The target is a cysteine-rich CPCC domain-containing protein from Streptomyces, or possibly one domain of it: MSDSYPCPCCGHRVLSAMPSSYEICPVCFWEDDGAQFRWPTMSGGANKVSLIEAQRNYQDFGACDEHGRRYVRPPAEDEPLDPAWRPIDLTRDSFEDWAAEDRAPWPDDHSVLCWWLPTFWRRDHP

The starting binder is a nanobody of 124 residues: QVQLQESGGGLVQAGGSLRLSCAASEHTRSIEEMGWFRQAPGKEREFVAAINKDGSSTYYADSVKGRFTISRDNAKRTQYLQMSSLKPEDTAVYYCAARRFDGPDFDPFFFPYWGQGTQVTVSS

Predicted starting complex, target first:
């Protein structure tokens, strides 16, 4: 069994822990900030761009943001794209409002925050 | 990754003063806002003070306004919290925090970088 996890921005299995690890992805330069993972439209935190914007930037020019272009590298052979991972699709995935005053408690099980997993807590949305 | 190290905590009598320091490691990413939070036993971590990159904006929790002053020396990558007129209810572990964005929301979730904490104890 692999003990690697996909980067939320690029999907390559580069993280040594479940997302919200605060590791910096070597492939796309995204820092795995737990708040930006839970609220992927939030800009600011460890990264100036939001996770959704970072995912688009990676597809467009191979890094999470313009600054990161100097620091990225191609994924290694042992860093494949996770076959279960996909980018966020706001027609299928819903997220809490990060500006709301009545935020839910931080979940003990981080897999409920992973939109690409069956454990995702907000999958069934109109 | 930014690493933060607090110093200056200790035991002080009510009415006394302490100055906390927090040094940040050399880092390839710019730190915009630095601040302090505190946590008393059995309570949630609460905001104390924050300062933006150039020091032009400072923010304080109502409970410390007029008694605490935050400042920053960017050449040393260090921020300071000067605490005066200390009260027993100021007893807590004080944490340095930092983020790459400044803004008005000081929920701890928006701060990716934290120190290990320094104990401040104010005797009655």
């Amino acid at each position: 069994m692999s003990d690697s996890y996909p980067c939320p921005c690029c999907g390559h299995r580069v993280l040594s822990a479940m997302p919200s690890s605060y590791e910096i992805c070597p492939v796309c330069f995204w820092e795995d900030d737990g708040a930006q993972f839970r609220w992927p439209t939030m800009s600011g935190g460890a990264n100036k761009v939001s996770l959704i914007e970072a995912q688009r930037n990676y597809q467009d020019f191979g890094a999470c943001d313009e600054h990161g272009r100097r620091y990225v590298r191609p994924p290694a052979e042992d860093e494949p794209l996770d076959p279960a991972w996909r980018p966020i699709d706001l027609t299928r995935d819903s997220f809490e409002d990060w500006a709301a005053e009545d935020r839910a408690p931080w979940p003990d099980d981080h897999s409920v925050l992973c939109w690409w997993l069956p454990t995702f807590w907000r999958r069934d949305h109109p | 990754q930014v690493q933060l190290q607090e110093s200056g905590g200790g035991l002080v009598q009510a009415g006394g003063s302490l100055r906390l320091s927090c040094a940040a490691s050399e880092h390839t990413r710019s730190i915009e806002e630095m601040g302090w939070f505190r946590q008393a036993p059995g309570k949630e971590r609460e905001f104390v003070a924050a300062i933006n990159k150039d020091g032009s904006s400072t923010y304080y929790a109502d409970s410390v306004k007029g008694r605490f002053t935050i400042s920053r020396d960017n050449a040393k990558r260090t921020q300071y919290l000067q605490m005066s007129s200390l009260k027993p209810e100021d007893t807590a572990v004080y944490y340095c925090a930092a983020r790459r964005f400044d803004g008005p929301d000081f929920d701890p979730f928006f701060f990716p970088y934290w120190g290990q904490g320094t104990q401040v104890t104010v005797s009655s």

The site on the target is mostly loops, including Trp39, Met42, the stretch from Gly44 to Lys48, Asp65, Trp98, Arg103 and Trp106. Strands contribute Tyr22, Ile24, Phe29 and Glu31, and helices add Ala35, His67 and Tyr71.

Every structure and every change in binding described here is computed, and none has been measured. Each trial mutates the incumbent, the best binder so far. Residues are numbered sequentially along each chain, not by an antibody scheme.

The first trial is P112W, in the binder's CDR3. The starting design cannot be placed reliably on the target, so Pro112 has no known partners. Against the incumbent, P112W is predicted to be weaker. The large indole leaves the placement unresolved.

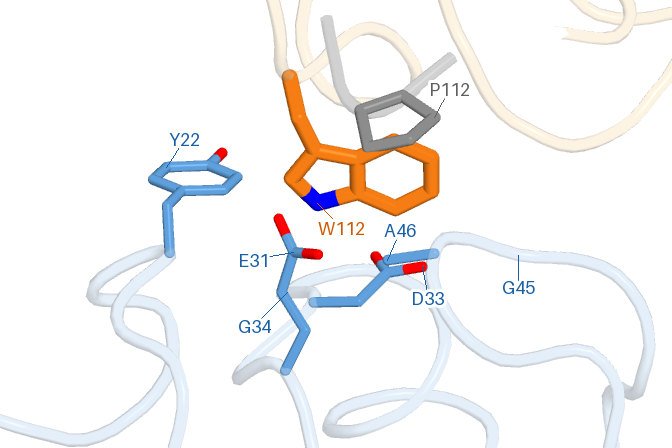
P112W, with the old side chain gray, the new one orange, and target residues including Tyr22, Gly45 and Ala46 blue. Here and below, any dashes link polar atoms that lie close in one sampled model; the text follows the consensus of the predictions, so the two can differ.

Next, P112S gives the same position a small polar side chain. The predicted outcome is a decline, again without a trustworthy binding mode.

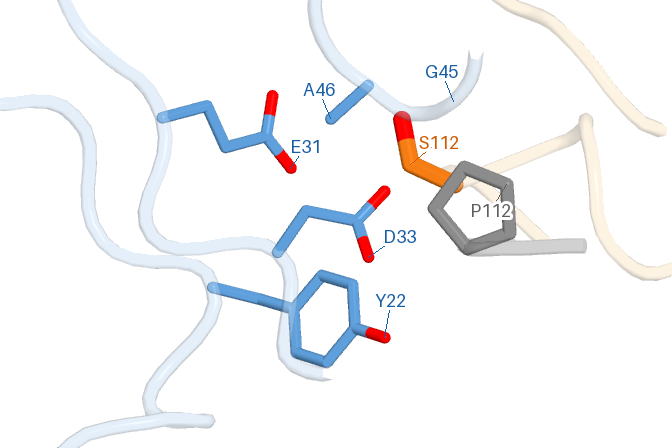
P112S with the target's Tyr22, Glu31, Asp33, Gly45 and Ala46.

F110Y adds a hydroxyl to a CDR3 ring whose partners are also unknown. Modelled binding suffers, and there are no dependable contacts to explain why.

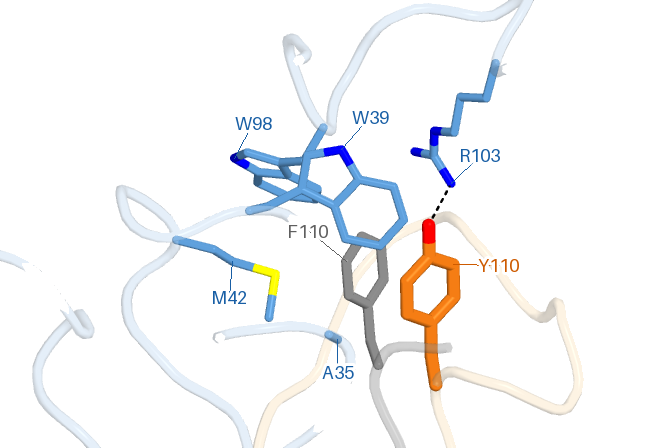
F110Y with the target's Ala35, Trp39, Met42, Trp98 and Arg103.

P112N tries an amide in place of the proline. It is predicted to be weaker than the incumbent, and is still unplaced. Large and small replacements have both lost, perhaps because proline's constrained backbone helps shape the loop.

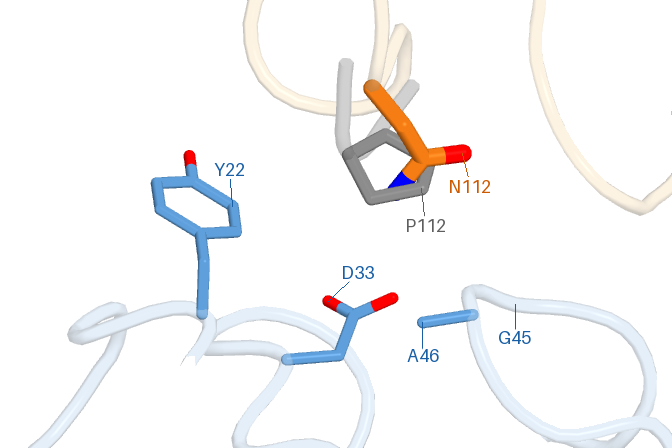
P112N with the target's Tyr22, Asp33, Gly45 and Ala46.

F110L and P112T change both positions together. The computed result is a decline. The placement stays uncertain, and the starting design remains the incumbent.

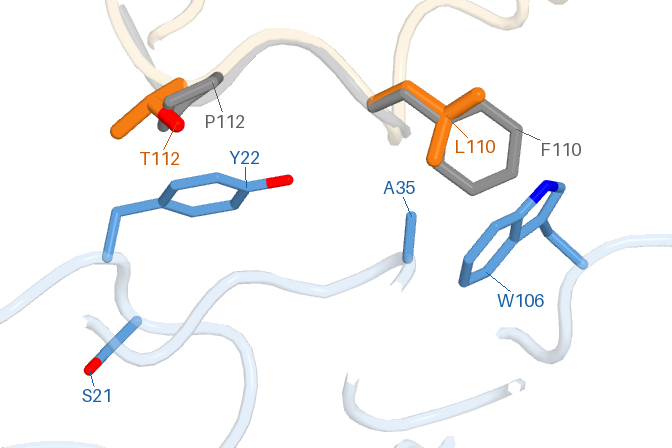
F110L and P112T, the old binder laid onto the new pose, with the target's Ser21, Tyr22, Ala35 and Trp106.

E32D shortens an acid in CDR1, while R100Y swaps a charge for a ring in CDR3; neither old residue has established contacts. Predicted binding improves greatly, and both mutations are carried forward. A well-defined complex appears, in which the binder's Tyr100 forms a backbone-to-backbone hydrogen bond with the target's Gly45 and rests against Ala46 and Lys48. The binder's Asp32 has no consistent partner, but this trial cannot divide the credit.

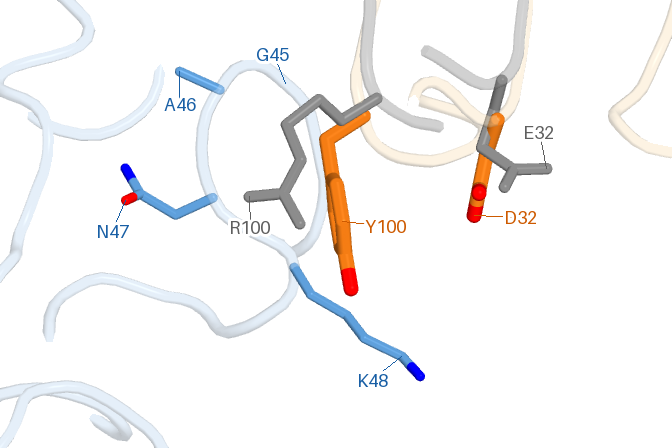
R100Y and E32D with the target's Gly45, Ala46, Asn47 and Lys48.

R99K and Y100F alter the binder's Arg99, which lies against the target's Gly45, and remove the hydroxyl from the neighboring Tyr100. The pair is predicted to be far weaker than the incumbent, and the defined binding mode disappears. The contacts do not explain why such conservative swaps cost so much.

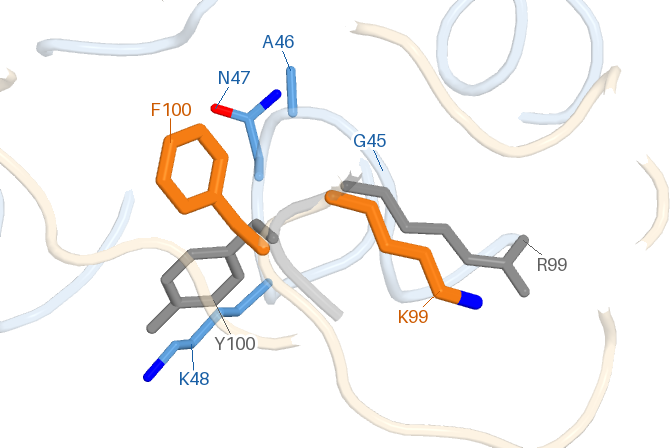
Y100F and R99K with the target's Gly45, Ala46, Asn47 and Lys48.

R29L replaces a CDR1 arginine that just grazes the target's Phe29, Ala46 and Asn47, and Y100D replaces the ring beside the target's Ala46 and Lys48. The predicted outcome is a steep decline, with no reliable placement. A short acid may cover that loop poorly, though the lost arginine could equally be responsible.

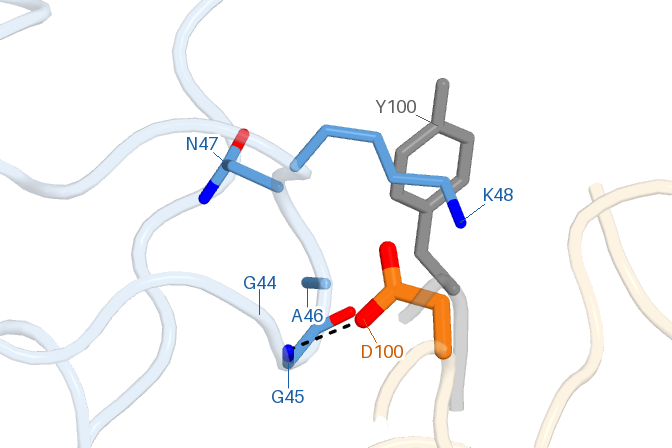
Y100D with the target's loop from Gly44 to Lys48.

R99W changes only the arginine lying against the target's Gly45. Modelled binding suffers badly, and the complex becomes uncertain. A rigid indole may not fit where a flexible arginine does.

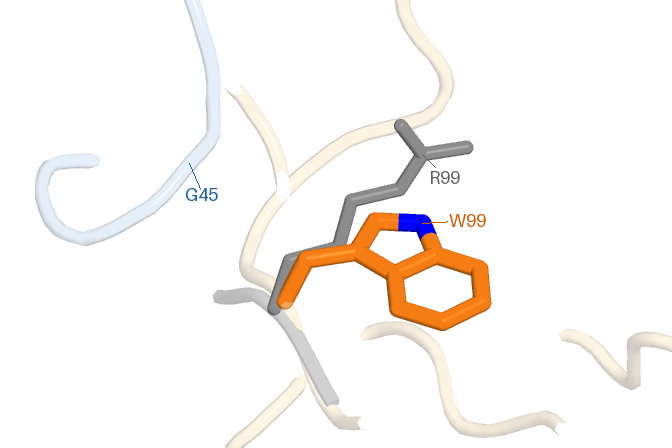
R99W, laid onto the earlier design's pose, with the target's Gly45.

R29D reverses the charge on the lightly engaged CDR1 arginine, and F110Y modifies a ring now nestled among the target's Ala35, Trp39, Met42 and Arg103. This variant is predicted to be far weaker, and cannot be placed with confidence. A hydroxyl may be unwelcome in that largely nonpolar patch, but either mutation could do the damage.

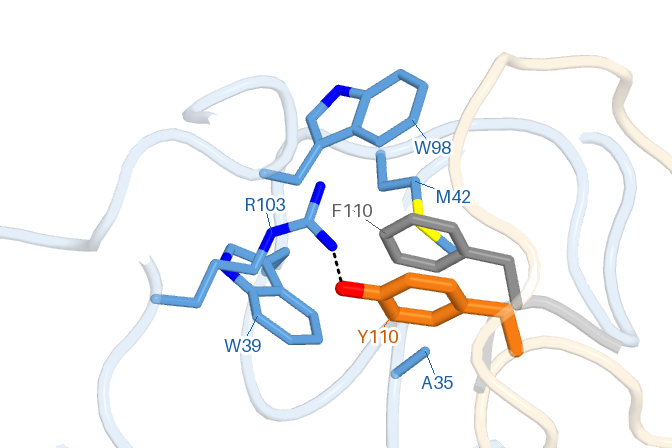
F110Y with the target's Ala35, Trp39, Met42, Trp98 and Arg103.

F109E puts an acid where the binder's Phe109 touches the target's Gly34, Ala35 and Trp106. The computed outcome is an improvement, and Glu109 joins the incumbent. It forms a salt bridge with the target's Arg103 and a hydrogen bond to Trp106, probably satisfying polar groups that a phenyl ring cannot. The binder's Phe101 also gains a backbone hydrogen bond with the target's Gly45 and contact with Ala46 and Asn47, while Tyr100 loses touch with the target's Lys48.

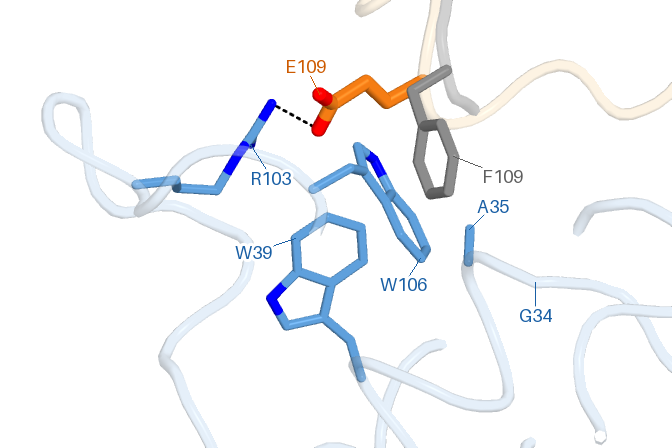
F109E with the target's Gly34, Ala35, Trp39, Arg103 and Trp106.

R29Y replaces the binder's Arg29, which now leans on the target's Phe29 and hydrogen bonds to the backbone of Ala46. Predicted binding suffers sharply. The tyrosine settles against the target's Lys48 and His67 instead, and the binder's Phe101 loses its hold on the target's Gly45 to Asn47. The binder's Lys53 also comes near the target's Lys48. Lost hydrogen bonds and this repulsion may outweigh a new salt bridge from the binder's Asp32 to that same lysine.

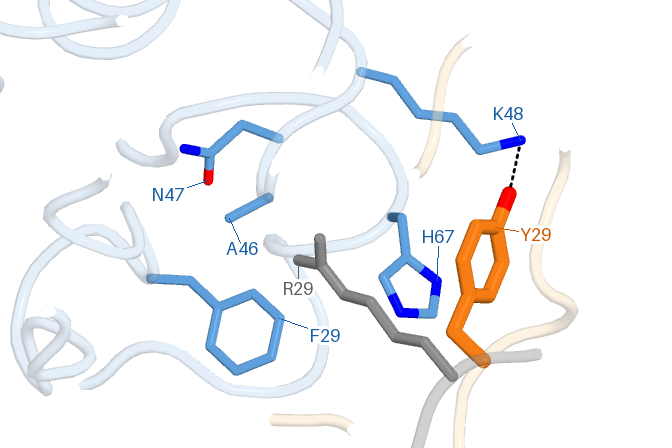
R29Y with the target's Phe29, Ala46, Asn47, Lys48 and His67.

Y100R restores the original arginine where the tyrosine bonds to the target's Gly45 and touches Ala46. Against the incumbent, it is predicted to be about equivalent, so Tyr100 stays. Arginine keeps both contacts and adds a hydrogen bond to the backbone of the target's Ala46. CDR1 gains salt bridges while the binder's Phe101 loses contacts, which may roughly cancel. Tyrosine thus seems dispensable here, hinting that E32D mattered in the earlier gain.

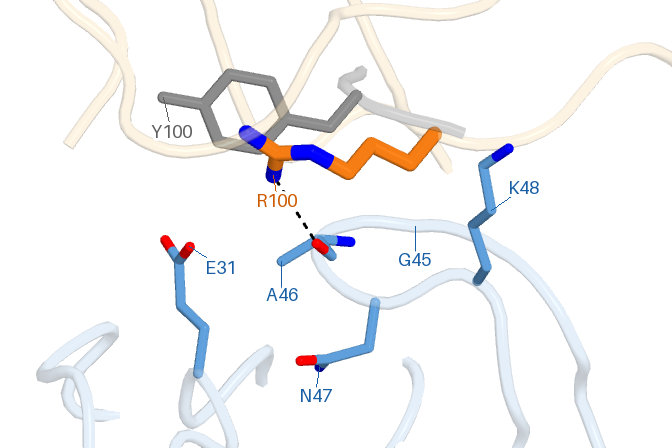
Y100R with the target's Glu31 and Gly45 to Lys48.

F101Y and F110Y each add a hydroxyl. The binder's Phe101 lies along the target's Gly45 to Lys48, and Phe110 sits among the target's Trp39, Met42, Trp98 and Arg103. The predicted result is a large decline, with no dependable complex. The blame cannot be split, though every design carrying Tyr110 has lost.

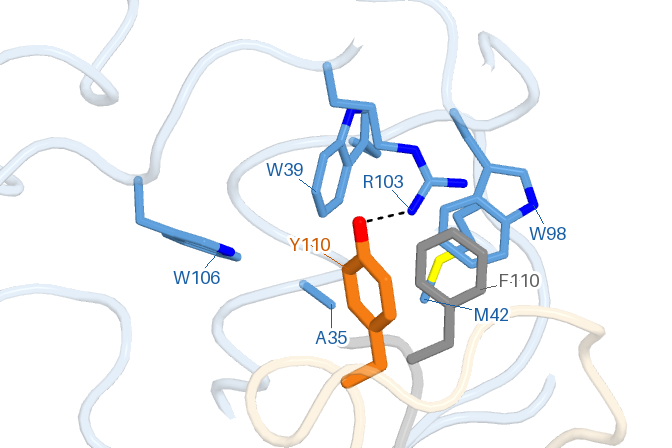
F110Y with the target's Ala35, Trp39, Met42, Trp98, Arg103 and Trp106.

R99G removes the side chain that rests on the target's Gly45. Modelled binding suffers. Glycine only brushes that residue, and the binder's Phe101 lets go of the target's Gly45 to Asn47, although the binder's Arg29 gains polar contacts. With lysine and tryptophan also in losing designs, arginine's particular reach and shape may support this part of CDR3.

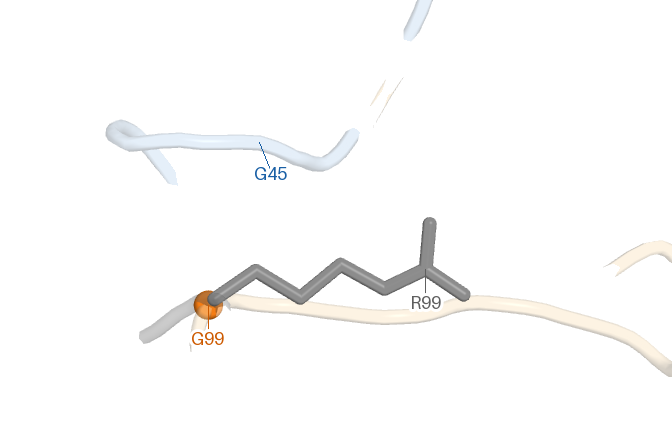
R99G with the target's Gly45.

F101S shrinks the ring lying along the target's Gly45 to Lys48, and P104G removes a CDR3 proline touching the target's Met42 and Trp98. The pair is predicted to be stronger than the incumbent, and both are kept. Ser101 merely skims the target's Gly44, and Gly104 has no lasting partner. Elsewhere, the binder's Gln1 meets the target's Ile24, its Thr28 meets Tyr71, and its Asp32 forms a salt bridge with Lys48, while its Arg29 leaves the target's Phe29. A slimmer, more flexible CDR3 may let the rest of the binder seat better, though neither mutation is tested alone.

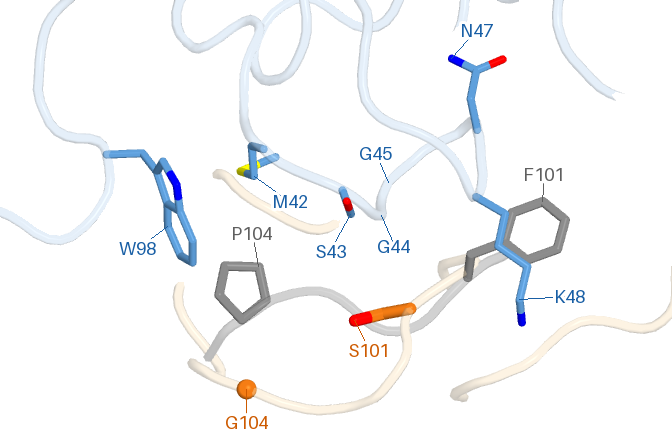
F101S and P104G with target residues including Met42, Gly44, Gly45, Lys48 and Trp98.

P112Q replaces a proline now seen tucked against the target's Tyr22, Gly45 and Ala46. The computed outcome is a severe decline, and the placement becomes unreliable. As with the earlier replacements, the likely cost is losing a compact ring that both fits this surface and restrains the loop.

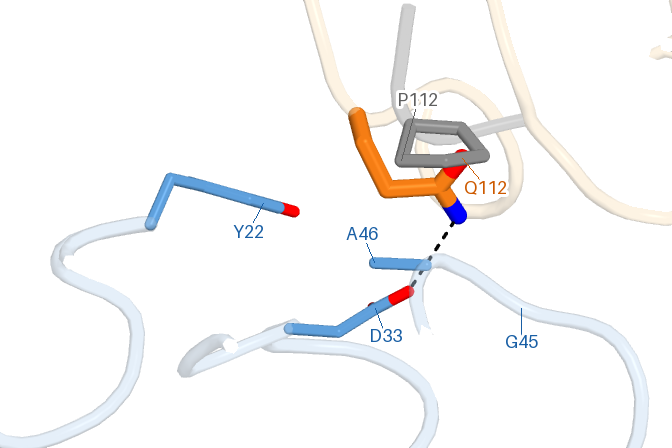
P112Q with the target's Tyr22, Asp33, Gly45 and Ala46.

Y100R and E109F restore two starting residues. The binder's Tyr100 contacts the target's Gly45, Ala46 and Lys48, while Glu109 engages the target's Arg103 and Trp106. Predicted binding suffers heavily. Arg100 keeps the backbone bond and the Lys48 contact, but Phe109 offers only nonpolar contact with the target's Gly34, Ala35 and Trp106. The binder's Arg29 also shifts from the target's Asp65 and His67 to Phe29 and Glu31. Since Y100R alone was about neutral in an earlier design, losing the glutamate is the likelier cause.

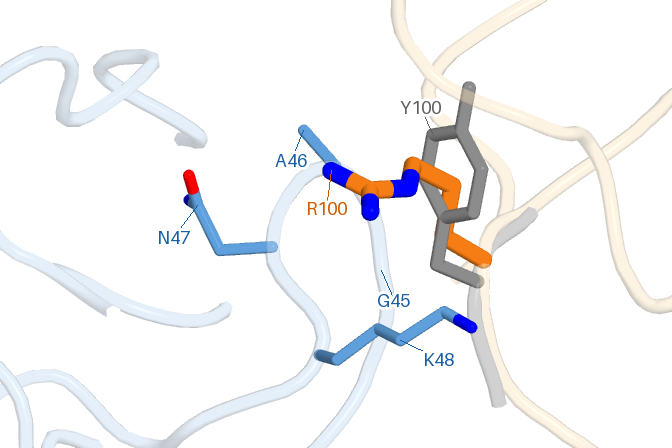
Y100R with the target's Gly45, Ala46, Asn47 and Lys48.

The best design overall carries E32D, R100Y, F101S, P104G and F109E. It has a confidently modelled interface and is predicted to bind far better than the start: QVQLQESGGGLVQAGGSLRLSCAASEHTRSIDEMGWFRQAPGKEREFVAAINKDGSSTYYADSVKGRFTISRDNAKRTQYLQMSSLKPEDTAVYYCAARYSDGGDFDPEFFPYWGQGTQVTVSS

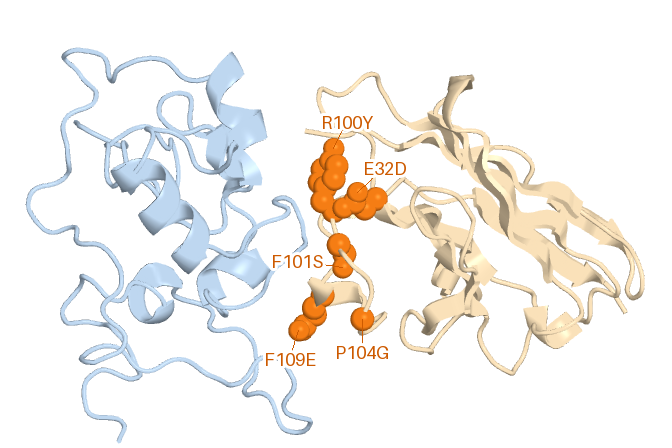
The final complex, target pale blue and binder pale orange, with side chains that differ from the start as orange spheres.

The predictions favor a binder that answers this target's basic residues with acids. In the final model, Glu109 and Asp107 pair with the target's Arg103, while Asp32 and Asp102 pair with its Lys48. Glu109 has the clearest support, since it improves the prediction on its own. Running the other way, the binder's Arg29 pairs with the target's Asp65.

The predictions also favor keeping the binder's Phe110 against the target's Trp39, Met42 and Trp98, and its Pro112 against Tyr22, Gly45 and Ala46. The binder's Arg99 and the backbone of position 100 hold the target's Gly45, with either tyrosine or arginine workable at 100. Small residues at 101 and 104 are favored as a pair. On this computed evidence, avoid replacing the binder's Arg29, Arg99 or Pro112, adding a hydroxyl at 110, or returning to phenylalanine at 109.